The target is a bacterial DUF4143 domain-containing protein.

Target sequence: MGIENFNNLLAHPVVGGSWEGFVIENIMSVAPARMQPYFYRSAGGAEADLILEFADGKKWAIEIKRNSAPSLSKGFYIACEDIQPDKRFVIYSGKDTFPMGDGVIATSLNAVMEEIMNY

Starting binder sequence: DSILFRFFERYREFLKFLRENGEDVRRARRAYLEFLSKVQNADEEEQEKIYEEFEKKMEELVEEIKRRRA

Predicted complex (target, then binder):
């Protein structure tokens, strides 16, 4: 029982010029009321760049990659086991949407923003 | 990169203008998403052209609103 779901409640770092910052800012620009963003890290090696928690308690786990050939990290897998998110995404620089295994969908920032707007 | 942030910052300025004038933001948001898709998949030269097109479209919307309120 040593795993913490939150190391911080979020003030998301906005780093000008970074891909991660750009992705997070855009996601927040379409966020529904009461959606809460946070990052996740645990002593067990879990790492997720972005967790979205919606008002109904559902959670999406999102990994943010710059390259066009995304891969799953062990830390993200561990975070998903801890959190049991309802949706799992890797946002990368390409435009195509494809499954990566373990319920993870690689897709574009635009596509995730559309999903959020349709929530 | 700096053009992506310029693009987002310019969009936020448009949203602020729309909200201050009680206007619906959905048209601007849809336009932003269309241009965002294009700019992310373009090389640097094309990105500047796409940004100029986006800015022109948003300026046209702003001028439309100003004419209505004049």
């Amino acid at each position: 029982m040593g795993i913490e779901n939150f190391n911080n409640l979020l003030a998301h770092p906005v780093v000008g010029g970074s891909w991660e910052g750009f992705v997070i800012e855009n996601i927040m620009s379409v966020a529904p009321a009461r959606m809460q963003p946070y990052f996740y890290r645990s002593a067990g090696g879990a790492e997720a760049d972005l967790i979205l928690e919606f008002a109904d308690g559902k959670k999406w786990a999102i990994e943010i990659k710059r390259n066009s050939a995304p891969s799953l990290s062990k830390g993200f897998y561990i975070a998903c086991e801890d959190i049991q998110p309802d949706k799992r995404f890797v946002i990368y620089s390409g435009k195509d949407t494809f499954p990566m295994g373990d319920g993870v969908i690689a897709t574009s920032l635009n596509a995730v923003m559309e999903e959020i707007m349709n929530y | 990169d700096s053009i992506l942030f310029r693009f987002f910052e310019r969009y936020r300025e448009f949203l602020k203008f729309l909200r201050e004038n009680g206007e619906d933001v959905r048209r601007a948001r849809r336009a932003y998403l269309e241009f965002l898709s294009k700019v992310q998949n373009a090389d640097e030269e094309e990105q500047e052209k796409i940004y100029e097109e986006f800015e022109k479209k948003m300026e046209e919307l702003v001028e439309e609103i100003k004419r209505r309120r004049a």

All structures and binding outcomes here are model predictions, and experiments might show something different.

## Design 1: Positions 4, 32 and 33

Changing the binder's Leu4 to Met, Tyr32 to Arg and Leu33 to Tyr hurt predicted binding. In the starting design, Leu4 lay against the target's Phe22, Tyr32 hydrogen-bonded to its Asn26, and Leu33 covered its Met113 and Met117. The variant could not be placed reliably on the target. Adding charge and bulk near a greasy patch may have been costly, but no single change could be blamed.

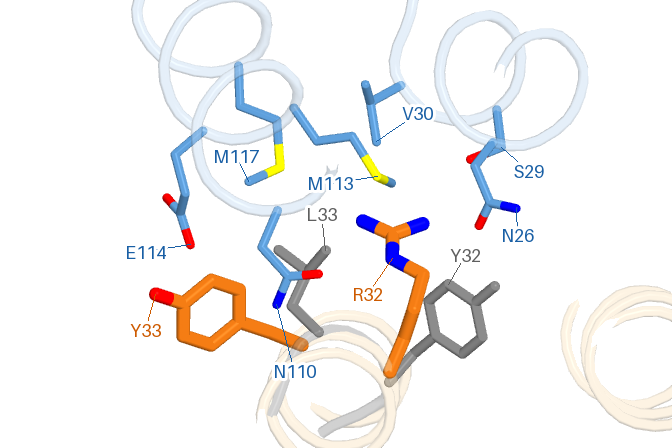
Tyr32 to Arg and Leu33 to Tyr, overlaid on the earlier pose near Asn26, Met113 and Met117, with old side chains gray, new ones orange and target residues blue. Throughout, dashed lines are the polar contacts of just the one model drawn; the description keeps to bonds found in a majority of the models.

## Design 2: Positions 5 and 37

The predicted affinity of a variant with Phe5 to Leu and Ser37 to Asp came out behind the starting design. Phe5 had covered the target's Gly17, Ser18 and Phe22, while Ser37 only grazed its Asn110. No dependable binding pose emerged. Leucine may have been too small to replace the ring, or aspartate's charge unwelcome at the interface edge.

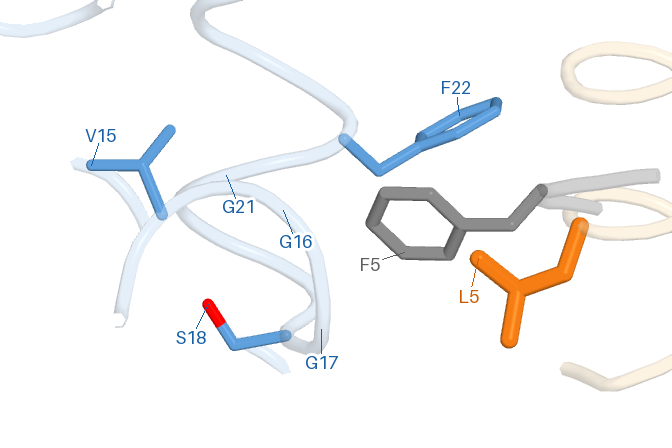
Phe5 to Leu, near the target's Gly17, Ser18 and Phe22.

## Design 3: Positions 8 and 29

With Phe8 to Leu and Arg29 to Lys, the binder ranked above the starting design in predicted binding and became the running best. Leu8 kept the target's Glu25 and Asn26 but gave up Phe22, while Lys29, like arginine, lay along its Val30 and Met117.

Elsewhere, the binder's Tyr11, Arg30 and Tyr32 reached the target's Ser29, Met117 and Met113, respectively, though its Asp1 lost a salt bridge to Arg66. The smaller side chains may have let the helices settle more snugly.

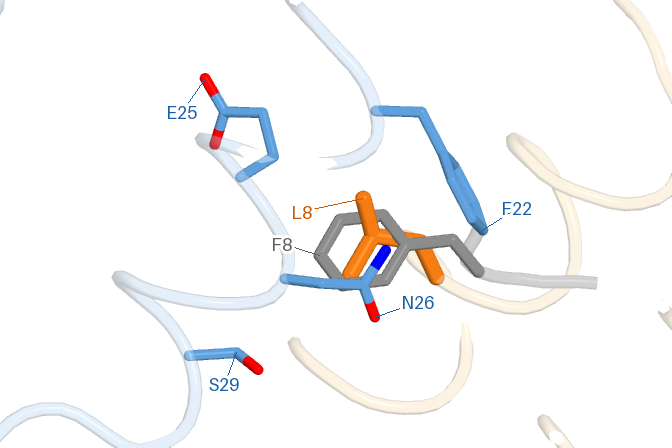
Phe8 to Leu, near the target's Phe22, Glu25 and Asn26.

## Design 4: Positions 36 and 37

Leu36 to Tyr with Ser37 to Leu neither helped nor hurt predicted binding, so both were dropped. Tyr36 extended beyond the target's Met113 to Phe22 and Asn110, which Leu37 only brushed. The binder's Lys29 gained a hydrogen bond to the target's backbone, but its Tyr32 lost Met113 and its Leu33 lost a backbone hydrogen bond with Asn110. Gains and losses apparently cancelled.

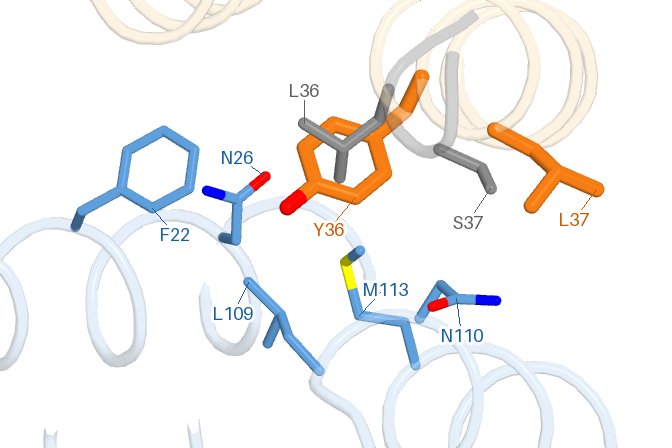
Leu36 to Tyr and Ser37 to Leu, near the target's Phe22, Asn110 and Met113.

## Design 5: Position 29

The modelled affinity of the Lys29 to Thr variant came out about even with the running best, and lysine stayed. The shorter threonine kept the target's Met117 but not Val30, and the binder's Leu36 slipped off Met113. A positive charge evidently was not essential here.

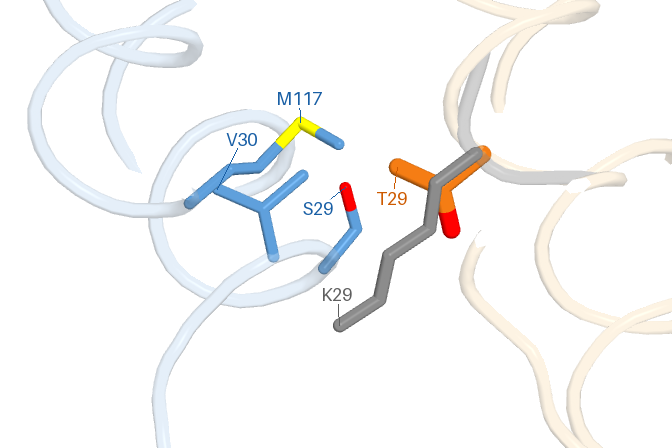
Lys29 to Thr, near the target's Val30 and Met117.

## Design 6: Positions 33 and 37

With Leu33 to Ile and Ser37 to Gly, the binder was predicted to rank far above the running best, and replaced it. Ile33 retained the target's Asn110, Met113 and Glu114 and added Val30, although the backbone hydrogen bond to Asn110 disappeared. Gly37, like serine, hardly met the target. The binder's Leu36 also gained the target's Leu109, and its Asn41 gained Lys95.

Isoleucine branches close to the backbone, which may suit this largely hydrophobic patch, while glycine may have allowed a closer approach. Their contributions were not separated.

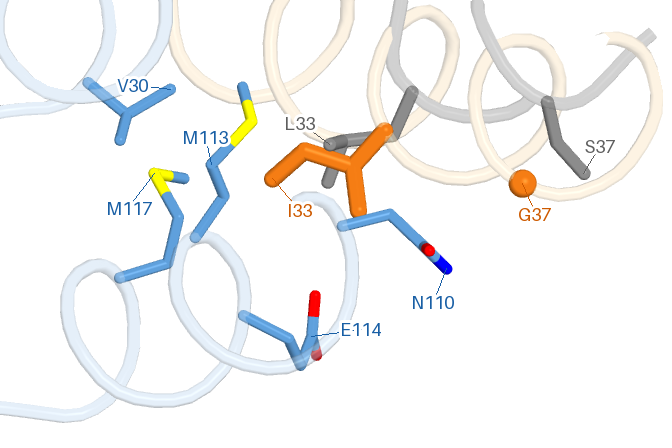
Leu33 to Ile and Ser37 to Gly, near the target's Val30, Asn110 and Met113.

## Design 7: Position 8

Leu8 to Ile hurt predicted binding and was not kept. Isoleucine touched the target's Phe22 and Glu25, as leucine did by this stage, and added Asn26. The contacts did not explain the loss, though isoleucine's shape may have sat less comfortably at this point in the helix.

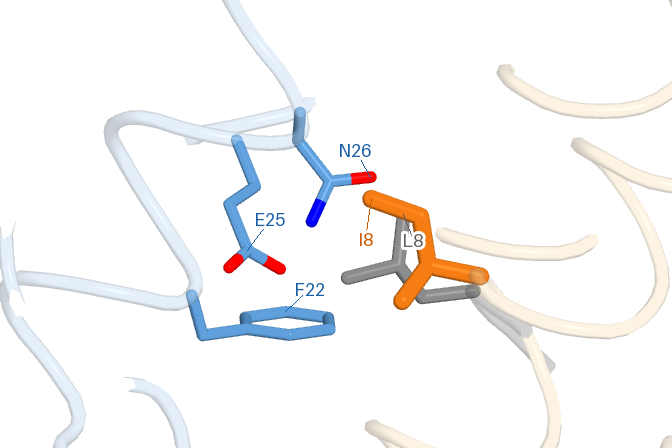
Leu8 to Ile, near the target's Phe22, Glu25 and Asn26.

## Design 8: Positions 5, 32 and 36

The computed affinity of a variant with Phe5 to Lys, Tyr32 to Asp and Leu36 to Met fell far behind the running best. Its position on the target was uncertain. Phe5 and Leu36 had both contacted the target's Phe22, while Tyr32 had bridged its Asn26 and Met113. Replacing aromatic rings with charges probably removed useful packing, since charged groups are costly to bury.

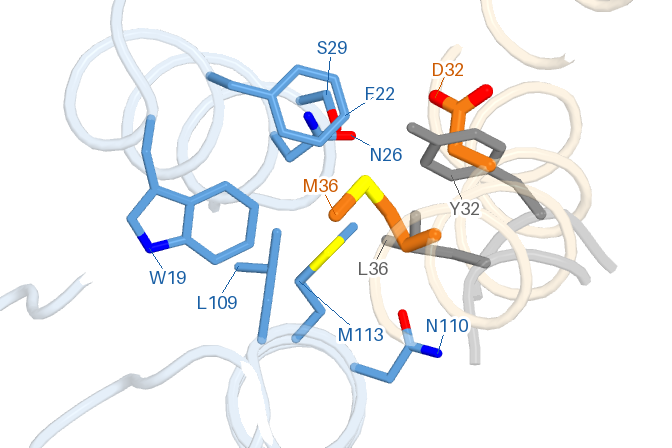
Leu36 to Met and Tyr32 to Asp, near the target's Phe22, Asn26 and Met113.

## Design 9: Positions 26 and 29

With Arg26 to Ser and Lys29 to Glu, the binder ranked far below the running best in predicted binding, and had no convincing pose. Arg26 had skimmed the target's Met117, and Lys29 had rested on Val30 and Met117. Since neutral threonine had been tolerated at position 29, the trouble may have been the new negative charge or the loss of Arg26. The nearby target helix carries acidic residues, including Glu114.

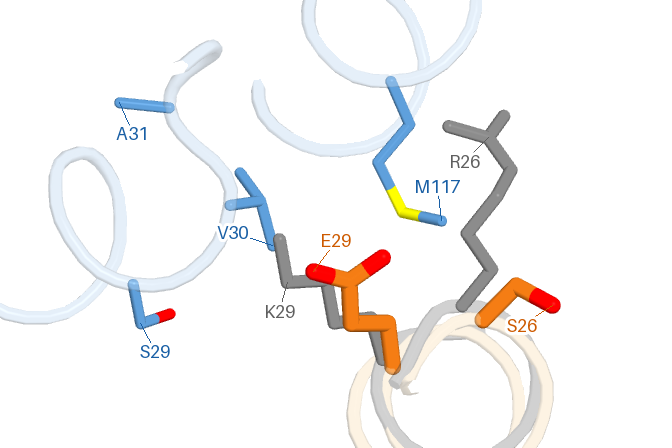
Lys29 to Glu and Arg26 to Ser, near the target's Val30 and Met117.

## Design 10: Position 40

Gln40 to Met helped predicted binding, giving a new running best. Glutamine had only brushed the target's Trp19, Leu109 and Asn110, whereas methionine settled against Leu109 and Asn110. A flexible, nonpolar side chain probably suited the leucine better than a polar amide did.

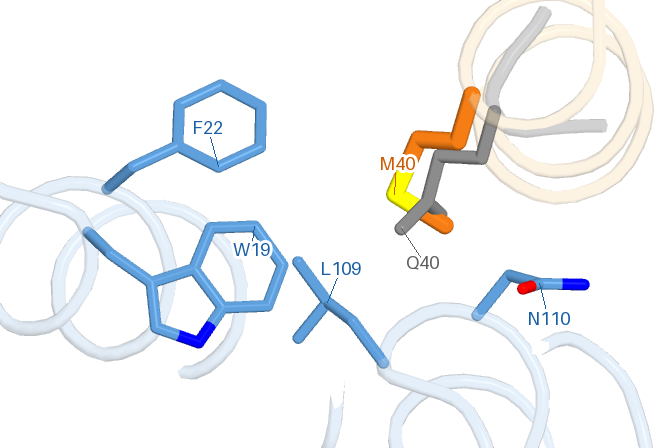
Gln40 to Met, near the target's Trp19, Leu109 and Asn110.

## Design 11: Positions 12 and 33

The predicted affinity of a variant with Arg12 to Tyr and Ile33 to Leu came out far behind the running best. Tyr12 hydrogen-bonded to the target's Glu25 and touched its Ser29, but gave up arginine's salt bridge to Glu25. Leu33 lost isoleucine's contacts with the target's Val30 and Met117, and the binder's Leu36 lost Leu109. This fit the idea that isoleucine mattered in design 6, though the missing salt bridge could also have been responsible.

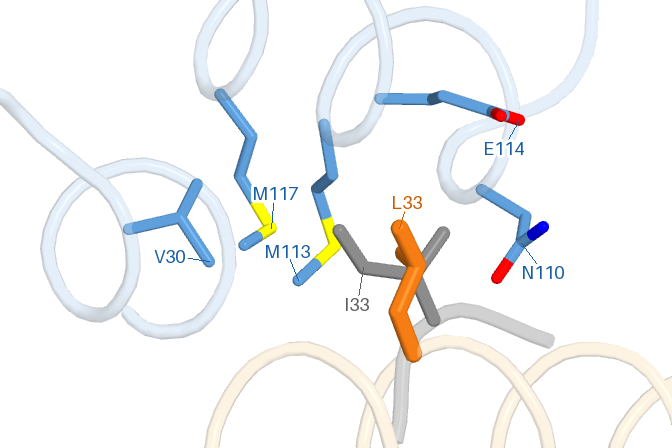
Ile33 to Leu, near the target's Val30, Met113 and Met117.

## Design 12: Positions 4 and 59

With Leu4 to Gly and Glu59 to Lys, the binder ranked alongside the running best in predicted binding, and neither change was kept. Gly4 nearly lost touch with the target's Phe22, and the binder's Leu8 came away from it too. Position 59, on the third helix, made no lasting contact either way. A new salt bridge from the binder's Arg30 to the target's Glu114 may have compensated.

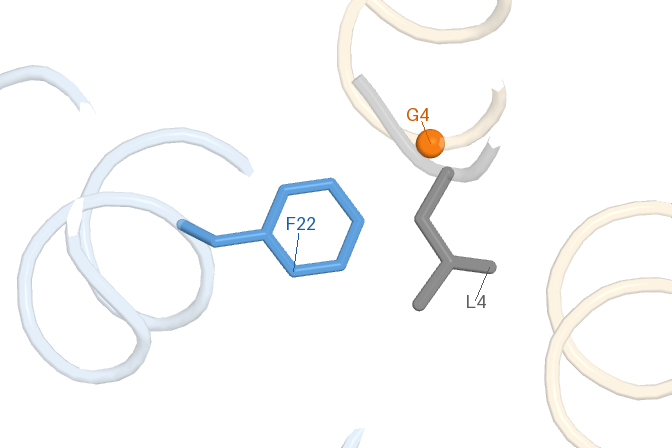
Leu4 to Gly, beside the target's Phe22.

## Design 13: Positions 11, 19 and 32

Combining Tyr11 to Trp, Arg19 to Glu and Tyr32 to Asp hurt predicted binding badly. Trp11 lost tyrosine's hydrogen bond to the backbone of the target's Ser29, and Glu19 lost arginine's faint contact with that serine. Asp32 no longer hydrogen-bonded to the target's Asn26 and hardly reached Met113. Each tyrosine had offered a ring for packing plus a hydroxyl, a pairing that neither replacement reproduced.

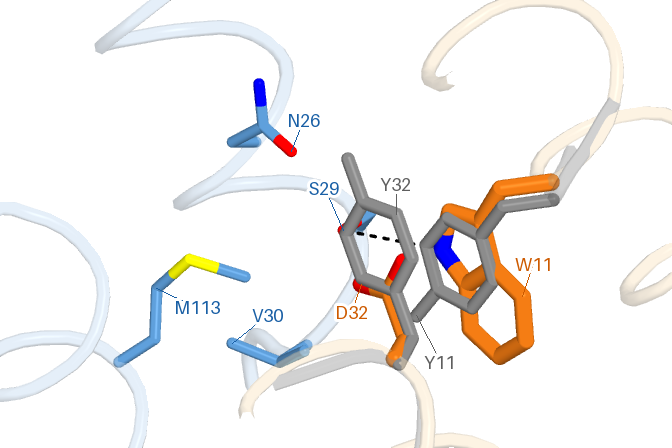
Tyr32 to Asp and Tyr11 to Trp, near the target's Asn26, Ser29 and Met113.

## Design 14: Positions 5, 12 and 17

The modelled affinity of a variant with Phe5 to Trp, Arg12 to Lys and Phe17 to Tyr came out ahead, making it the running best. Trp5 kept the target's Gly17 and Phe22 and spread onto Gly21 and Glu25. Lys12 preserved the salt bridge to Glu25, and binder position 17 stayed off the interface. Tryptophan seemed the likeliest contributor, as glycines leave room for a broad ring, but it was not tested alone.

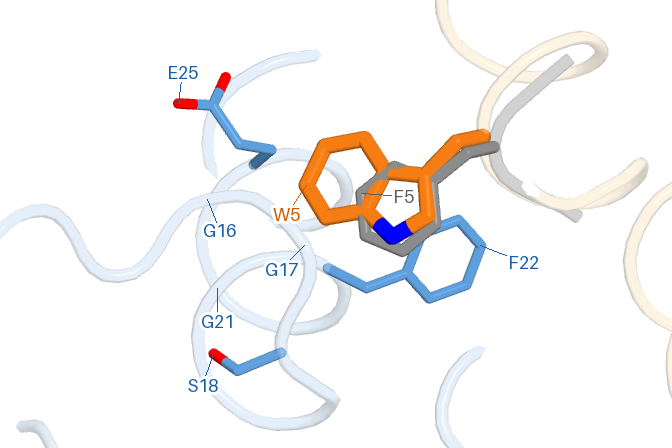
Phe5 to Trp, near the target's Gly17, Gly21, Phe22 and Glu25.

## Design 15: Positions 6 and 13

With Arg6 to Lys and Glu13 to Arg, the binder was predicted to bind about as well as the running best, which stayed. Neither first-helix position held a steady contact before or after. The binder's Arg30 gained a hydrogen bond to the target's Asn118, without evident benefit.

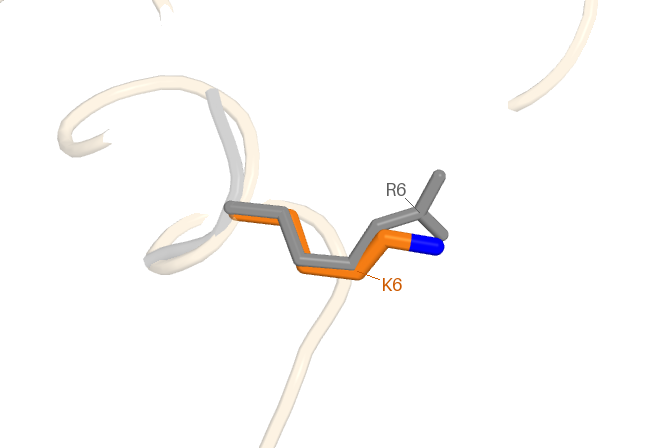
Arg6 to Lys, with no target residue close enough to draw.

## Design 16: Positions 34 and 52

Glu34 to Lys with Glu52 to Asp made little difference to predicted binding, and neither was carried forward. These second- and third-helix positions had no persistent target contact in either version, which probably explained why even a charge reversal was tolerated.

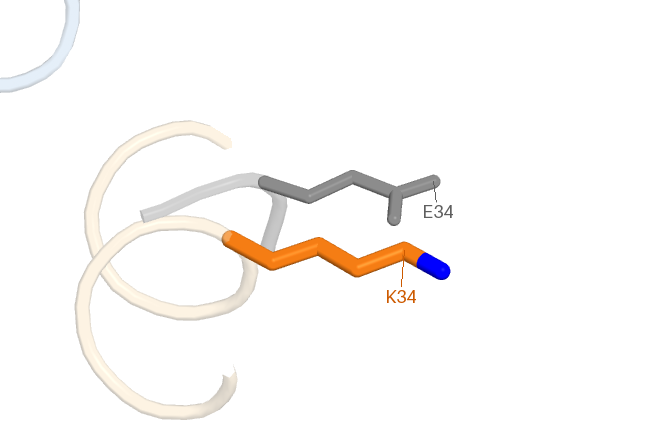
Glu34 to Lys, with no target residue close enough to draw.

## What this target wants

Design 14 was the overall best, with a confidently modelled interface and predicted binding far better than the start. It carried Phe5 to Trp, Phe8 to Leu, Arg12 to Lys, Phe17 to Tyr, Arg29 to Lys, Leu33 to Ile, Ser37 to Gly and Gln40 to Met.

Final sequence: DSILWRFLERYKEFLKYLRENGEDVRRAKRAYIEFLGKVMNADEEEQEKIYEEFEKKMEELVEEIKRRRA

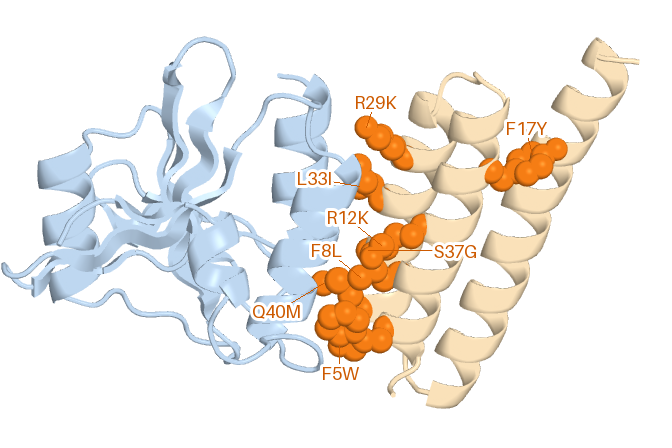
The final complex, with the target pale blue, the binder pale orange and side chains that differ from the start as orange spheres.

On the binder's first helix, the predictions favored a large aromatic at position 5 over the target's Gly17, Gly21 and Phe22, and leucine at 8. They also favored keeping tyrosine at 11 for the target's Ser29 and a positive charge at 12 for its Glu25.

On the second helix, they favored tyrosine at 32 for the target's Asn26, then Ile33, Leu36 and Met40 across the hydrophobic surface formed by its Val30, Leu109, Met113 and Met117. Glycine at 37 accompanied a large gain, while positions 4 and 29 tolerated smaller side chains.

The predictions argued against isoleucine at 8 and, with less certainty because other changes came along, against charges at 5 or 32, acidic residues at 29 or 37, and a return to leucine at 33. Swapping charged residues away from the interface offered little.